Side-chain changes in a minibinder for a DinB family protein

Our target is a DinB family protein from the FCB group of bacteria, or possibly one domain of it. Its site combines helical surfaces, bearing histidines, a phenylalanine and charged side chains, with neighboring loops. We approach it with an 85-residue helical minibinder. Every structure and outcome here is computed, and none comes from a binding measurement.

The target sequence: MTASTVGSDFQYLFDRDLGRLAEELEAYPDDAEIWRVAGSIKNSAGTLALHMVGNLMHFVGAVLGETGYVRDREAEFGDRDVPRAELLRRIGECRAVLADVLPALSDTAFREDFPGKLPAQLEGATTHRFLLHLSGHFTWHLGQVDYHRRLLVEG

The starting binder: DEVEEEILELFEKFVEAVPKNPSPDAFDEERHEFLDDAYDVLYLNIDDDDEAEELFSEFLQEYREIFREMRREIAENARRSRRRR

Structure prediction before any mutation:
Amino acid sequence: MTASTVGSDFQYLFDRDLGRLAEELEAYPDDAEIWRVAGSIKNSAGTLALHMVGNLMHFVGAVLGETGYVRDREAEFGDRDVPRAELLRRIGECRAVLADVLPALSDTAFREDFPGKLPAQLEGATTHRFLLHLSGHFTWHLGQVDYHRRLLVEG
Amino acid sequence: DEVEEEILELFEKFVEAVPKNPSPDAFDEERHEFLDDAYDVLYLNIDDDDEAEELFSEFLQEYREIFREMRREIAENARRSRRRR
Repeated sequence: MTASTVGSDFQYLFDRDLGRLAEELEAYPDDAEIWRVAGSIKNSAGTLALHMVGNLMHFVGAVLGETGYVRDREAEFGDRDVPRAELLRRIGECRAVLADVLPALSDTAFREDFPGKLPAQLEGATTHRFLLHLSGHFTWHLGQVDYHRRLLVEG
Repeated sequence: DEVEEEILELFEKFVEAVPKNPSPDAFDEERHEFLDDAYDVLYLNIDDDDEAEELFSEFLQEYREIFREMRREIAENARRSRRRR
């Protein structure tokens, strides 16, 4: 089993963290609690999950893997009442896309500029550098989901 | 402040860009473009990705009801146009 390619390393990390996101969502007492917003936070765990999945489905799936996924930022931040089972199904779909796309990229592809539109602060980033950003961004939001559950729901 | 003014200017351009007799699909395309442009404005002017995402959520809530009303009227007009035929 070779774990030497950059794509396999990213696939491992995202797959691990998507699995953790699924575990977090399963730990909520019911679907409605996933969508709670309180205090100064603006985005519930449900919104964060939609955004995290949409982010990877777009940048890895659509851009790197040419899957045809069409990102809907309005839905990512605006949808409510998506059932937990559907969130889990989308997480599973995302894990499958990443497993298909990331290990198939050449090491050279990671050293080249990211082939799609990037946020302005990342202009000119290589695919490798952008995927590091995505991993950090995902982990940041995963921490927010964990504390959302522990502080607002289980509290 | 300047972010809010820039997004308002984008919204005004969006309203002007909607065709005089739009289909729901044409309206949806212009709305998507506005929201993408607003998202970019937030990321250009706000260093913290988390803060930019939260502000986008707030702006989306403000505009989403307006979009729903506009789209409903467009769909009604499309139905009336078909019945006249």

Each mutant is built on, and compared with, the best design so far, which we call the baseline.

1. We begin with L35F + E54N. The binder's Leu35, in helix 2, rests against target Glu74, and Glu54, in helix 3, against target Lys42. Computed binding goes up, and this becomes the baseline. Both contacts survive, and Asn54 adds a hydrogen bond to target Asn43. That bond may explain the gain, though the larger ring could also contribute.

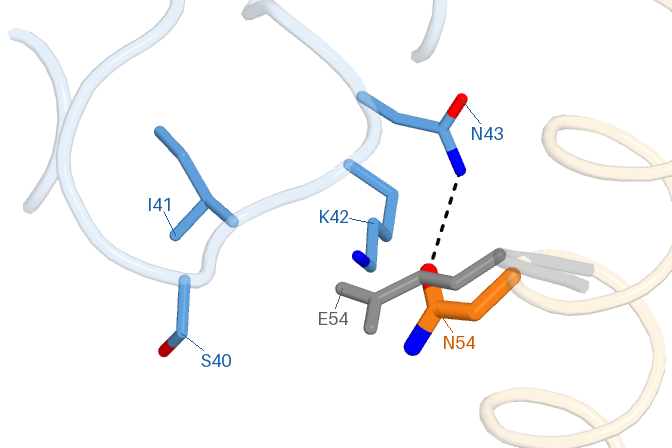
E54N beside target Lys42 and Asn43, with the old side chain in gray, the new in orange and target residues in blue. These views use one predicted model apiece and draw its polar contacts as dashes; the description keeps to bonds found in a majority of the models.

2. Next is D40E + L44P, in helix 2. Asp40 forms a salt bridge with target Lys117, and Leu44 touches target Ala120. The mutant is a far poorer predicted binder. Glu40 keeps the bridge, but Pro44 only grazes target Gln121, and binder Asp47 loses its backbone hydrogen bond to that residue. Proline plausibly distorts the helix, although we cannot separate the substitutions.

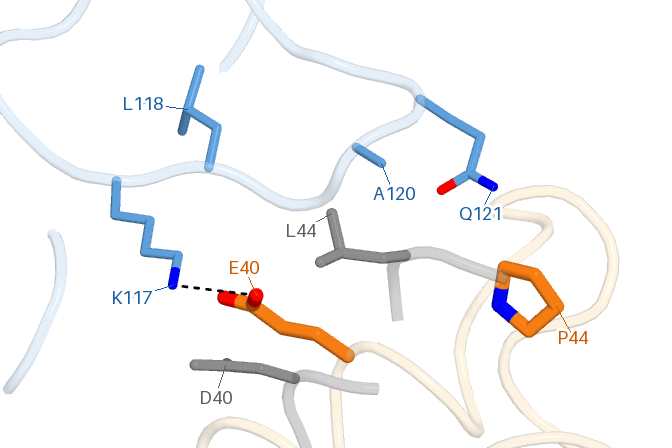
D40E + L44P near target Lys117, Ala120 and Gln121.

3. In D40Y + D50N + E58D, the outgoing residues meet the target's Lys117, Gln144 and Lys42, respectively. The combination is expected to hurt. Asn50 and Asp58 keep their partners, while Tyr40 lies along target Lys117 to Pro119 and hydrogen-bonds to Arg73. Binder Asp37 takes over the Lys117 bridge, but Asp47 lets go of target Gln121, so the bulky ring may be displacing this edge of the interface.

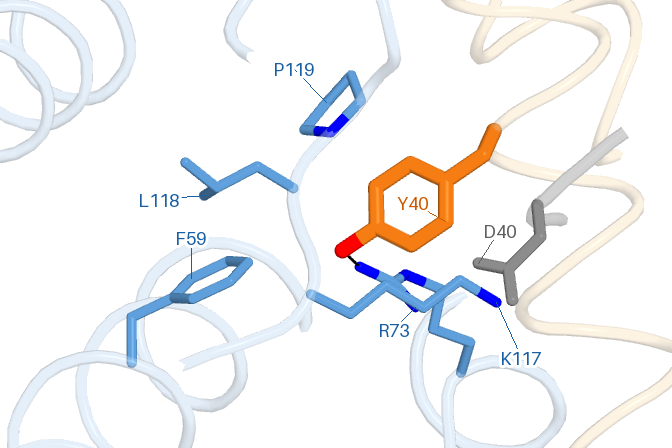
D40Y among target Arg73, Lys117, Leu118 and Pro119.

4. Now consider L44R + E53W + E58W. Leu44 touches target Ala120, Glu58 pairs with target Lys42, and Glu53, in helix 3, hydrogen-bonds to the target's His51, His137 and His141. Computed binding goes down sharply, and the binder cannot be placed reliably. Burying a tryptophan among those histidines is a likely problem, but any of the three could contribute.

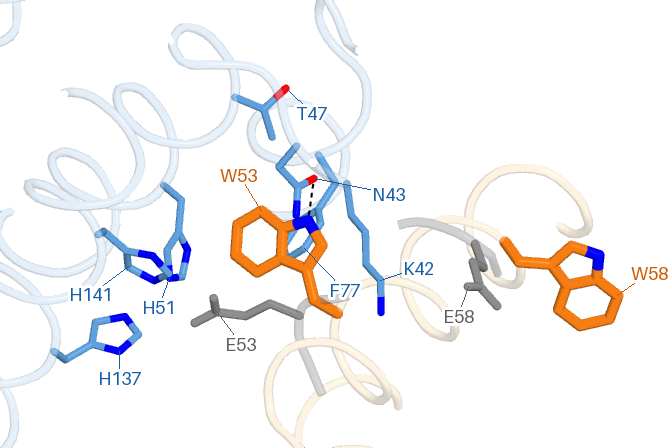
E53W + E58W with target Lys42, His51, His137 and His141.

5. L60V + Q61A changes neighbors in helix 3. Leu60 sits against target Glu74 and Phe77, while Gln61 has no lasting partner. This is a better predicted binder, and we carry both substitutions forward. Val60 touches the same residues and Ala61 remains free, so the contacts leave the gain unexplained.

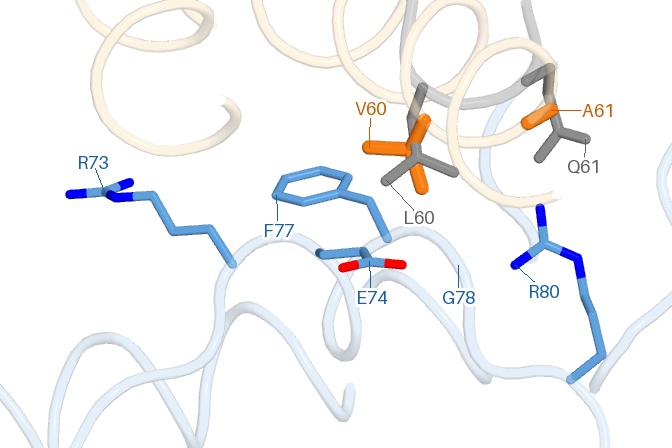
L60V + Q61A near target Glu74 and Phe77.

6. R64A replaces a helix 3 arginine that forms salt bridges with target Glu74 and Asp79 and hydrogen-bonds to the backbone of Gly78. The substitution is expected to help, and joins the baseline. Ala64 makes no lasting contact, but binder Arg71 now pairs with target Glu74, and binder Arg31 with target Asp72. Removing one arginine apparently lets others settle into better positions.

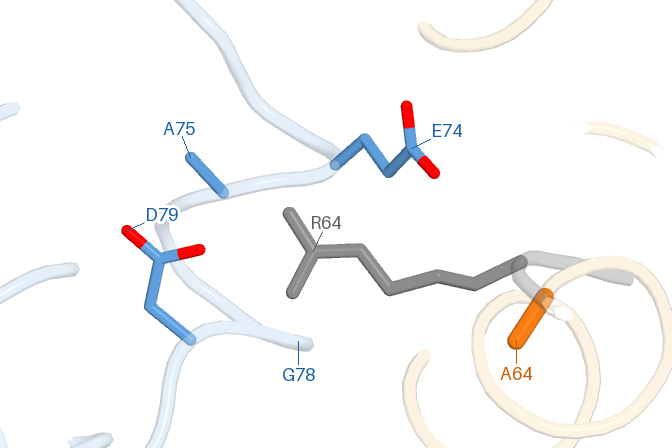
R64A beside target Glu74, Gly78 and Asp79.

7. Y39F removes the hydroxyl from a helix 2 ring lying against target Arg73 and Phe77. Computed binding goes down. Phe39 keeps both neighbors, so the contacts offer no clear reason.

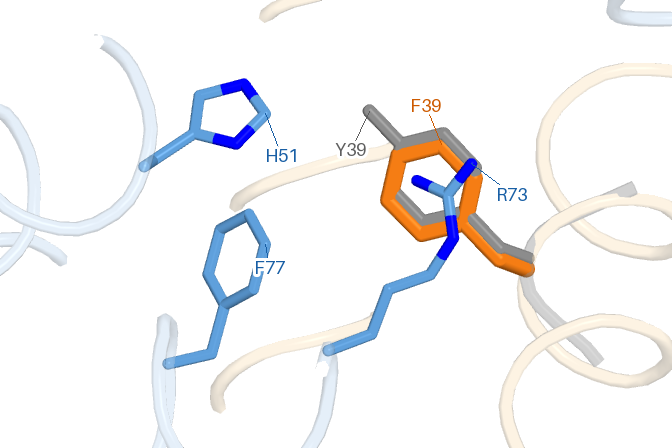
Y39F with target His51, Arg73 and Phe77.

8. Here we have Y39F + D49E + E58D. Tyr39 meets target Arg73 and Phe77, Asp49 just brushes target His133 and His137, and Glu58 pairs with target Lys42. The mutant is expected to be a stronger binder and becomes the baseline. Glu49 hydrogen-bonds to His133 and rests on His137, Asp58 keeps its bridge, and Phe39 retains only Arg73. Since Y39F alone is unfavorable, glutamate's extra reach is an attractive explanation, though it is never tested by itself.

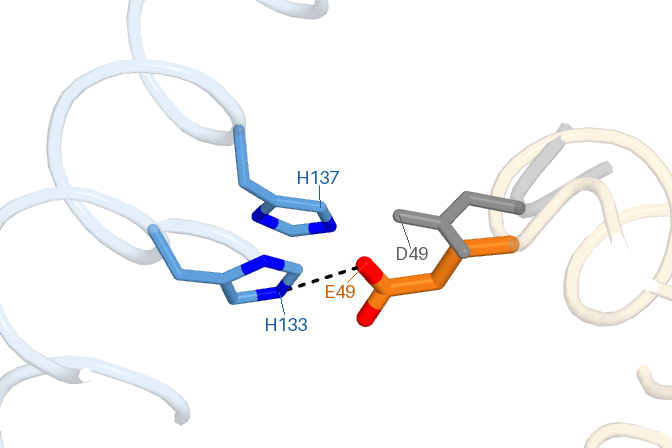
D49E facing target His133 and His137.

9. We turn to H32Y + Y43L + A64R. In helix 2, His32 touches target Asp72, and Tyr43 lies against target Pro119 and Gln121; Ala64 has no partner. Predicted binding stays about level, and the baseline stands. Tyr32 adds target Val70, Arg64 regains its salt bridges, and Leu43 keeps Pro119 and a backbone bond to Gln121. The added contacts bring no net benefit.

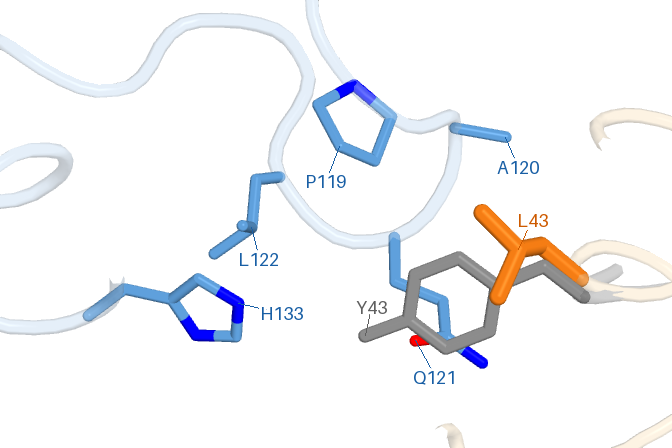
Y43L near target Pro119, Gln121 and His133.

10. A64R alone puts arginine back where alanine leaves the target untouched. The result is a poorer predicted binder. Arg64 again bridges to target Glu74 and Asp79, but binder Arg71 loses Glu74, supporting the idea that the two arginines compete.

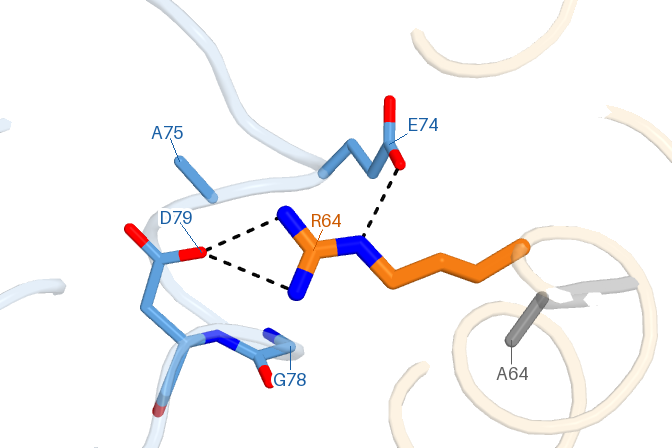
A64R next to target Glu74, Gly78 and Asp79.

11. E5R reverses a charge in helix 1, where Glu5 has no lasting contact with the target. It is expected to hurt. Arg5 finds no partner either, so the contacts do not explain it; overall charge or the binder's own fold might matter.

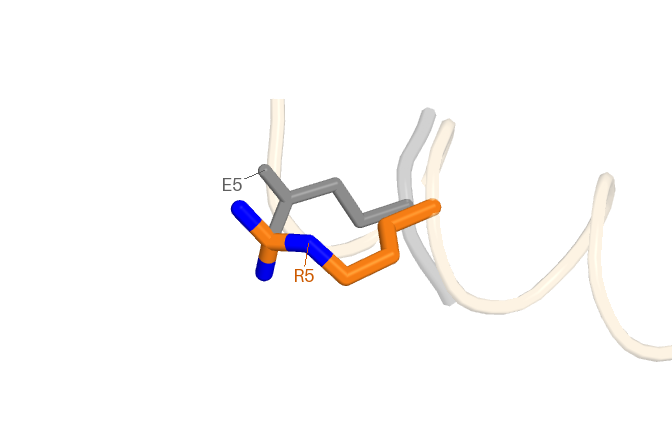
E5R, with no target residue close enough to be drawn.

12. Then comes D40G + E53K. In the current baseline, Asp40 hydrogen-bonds to the backbone of target Ala120, and Glu53 engages the three target histidines. Computed binding goes down. Lys53 still bonds to all three, but Gly40 touches nothing, and the binder loses contacts with target Ala120, Gln121 and His133, despite gains at Phe77 and Trp140. Either a floppier helix or the reversed charge could be responsible.

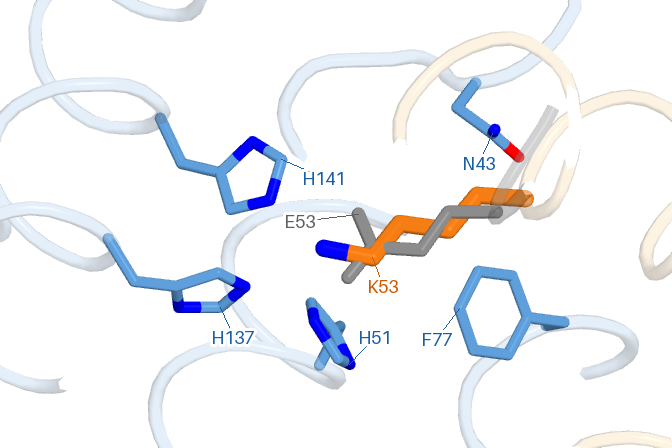
E53K among target His51, Phe77, His137 and His141.

13. H32Y by itself enlarges the ring resting on target Asp72. We get a poorer predicted binder. Tyr32 also reaches target Val70, and binder Glu49 gains a bond to target His137, but binder Tyr43 no longer rests against target Gln121. Perhaps the larger ring shifts helix 2.

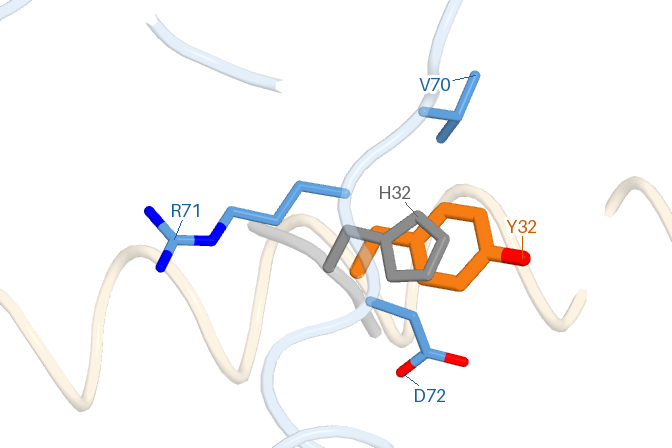
H32Y beside target Val70, Arg71 and Asp72.

14. Y43L alone replaces the ring that lies against target Pro119 and Gln121. Computed binding is essentially unchanged, so we keep the baseline. Leu43 holds only Pro119, suggesting that a nonpolar contact there suffices. Notice that mutant 9 combines this neutral substitution with two unfavorable ones yet breaks even: effects do not simply add.

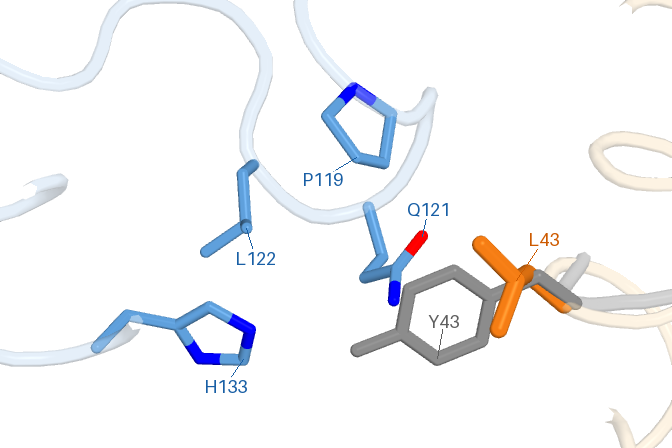
Y43L with target Pro119, Gln121 and Leu122.

15. D40Y + A64R replaces the aspartate bonded to target Ala120 and the alanine with no partner. The mutant is expected to be a weaker binder. Tyr40 again spreads over target Lys117 to Pro119, and Arg64 takes target Glu74 from binder Arg71. Binder Tyr43 and Leu44 also lose contacts with the target loop. A64R is unfavorable alone, so tyrosine's share is uncertain.

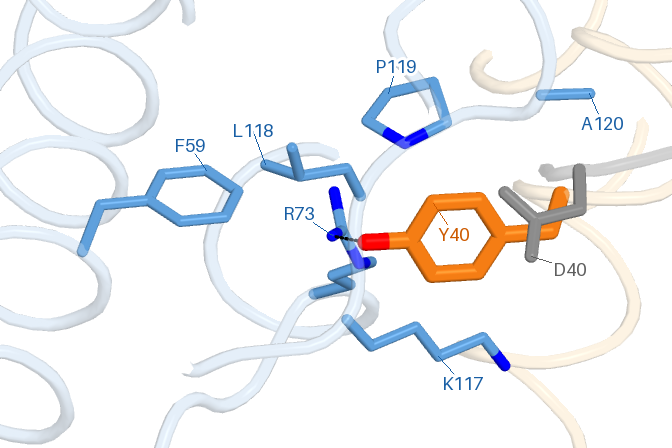
D40Y near target Arg73, Lys117, Pro119 and Ala120.

16. F67V shrinks a helix 3 residue that only skims target Glu74. Computed binding goes down steeply. Val67 has no lasting contact, and the salt bridges from binder Arg31 to target Asp72 and from binder Arg71 to target Glu74 both disappear. The ring probably supports the binder's own structure, holding those arginines in place.

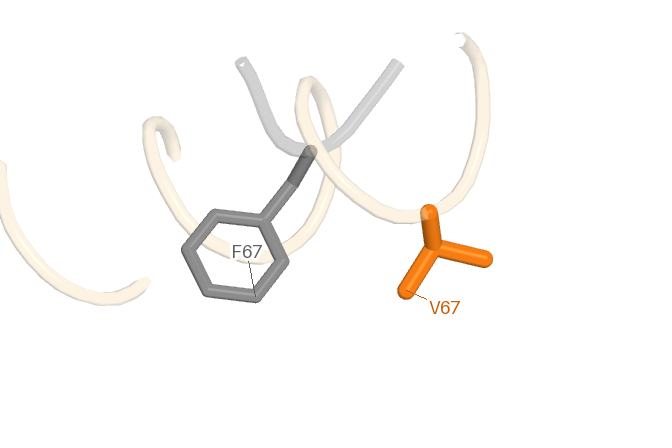
F67V, with the old binder laid onto the new pose and no target residue close enough to be drawn.

The best design is mutant 8, a far better predicted binder than the start, with a confidently modelled interface. It carries L35F + Y39F + D49E + E54N + E58D + L60V + Q61A + R64A.

Its sequence: DEVEEEILELFEKFVEAVPKNPSPDAFDEERHEFFDDAFDVLYLNIDDEDEAENLFSDFVAEYAEIFREMRREIAENARRSRRRR

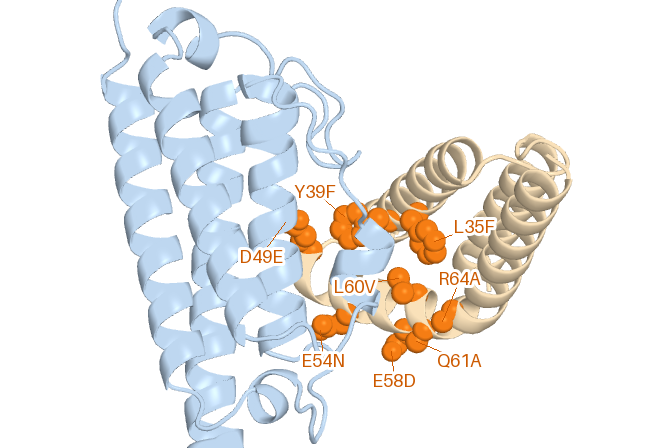
The final complex, with the target in pale blue, the binder in pale orange and side chains that differ from the start as orange spheres.

So what does this target want? The predictions favor a helix 3 that offers Glu53 to the target's histidine cluster, Glu49 to His133, Asp50 to Gln144, Asn54 to Asn43 and an acid at position 58 to Lys42. Nonpolar binder residues at 35, 39, 56 and 60 cover the target's Arg73, Glu74 and Phe77. Around them, binder Arg31 and Arg71 meet target Asp72 and Glu74, while binder Asp36 and Asp37 meet target Arg73 and Lys117. Against the target's Pro119 to Gln121 loop, the favored binder has Asp40, Leu44 and either tyrosine or leucine at 43. Several of these preferences rest on combined substitutions, or on residues never varied.

The predictions also favor keeping binder position 64 small and retaining Phe67, His32 and Glu5. They argue, less cleanly, against proline at 44 and against replacing Asp40 or Glu53. Above all, they favor side chains that preserve neighboring interactions over those that merely add contacts of their own.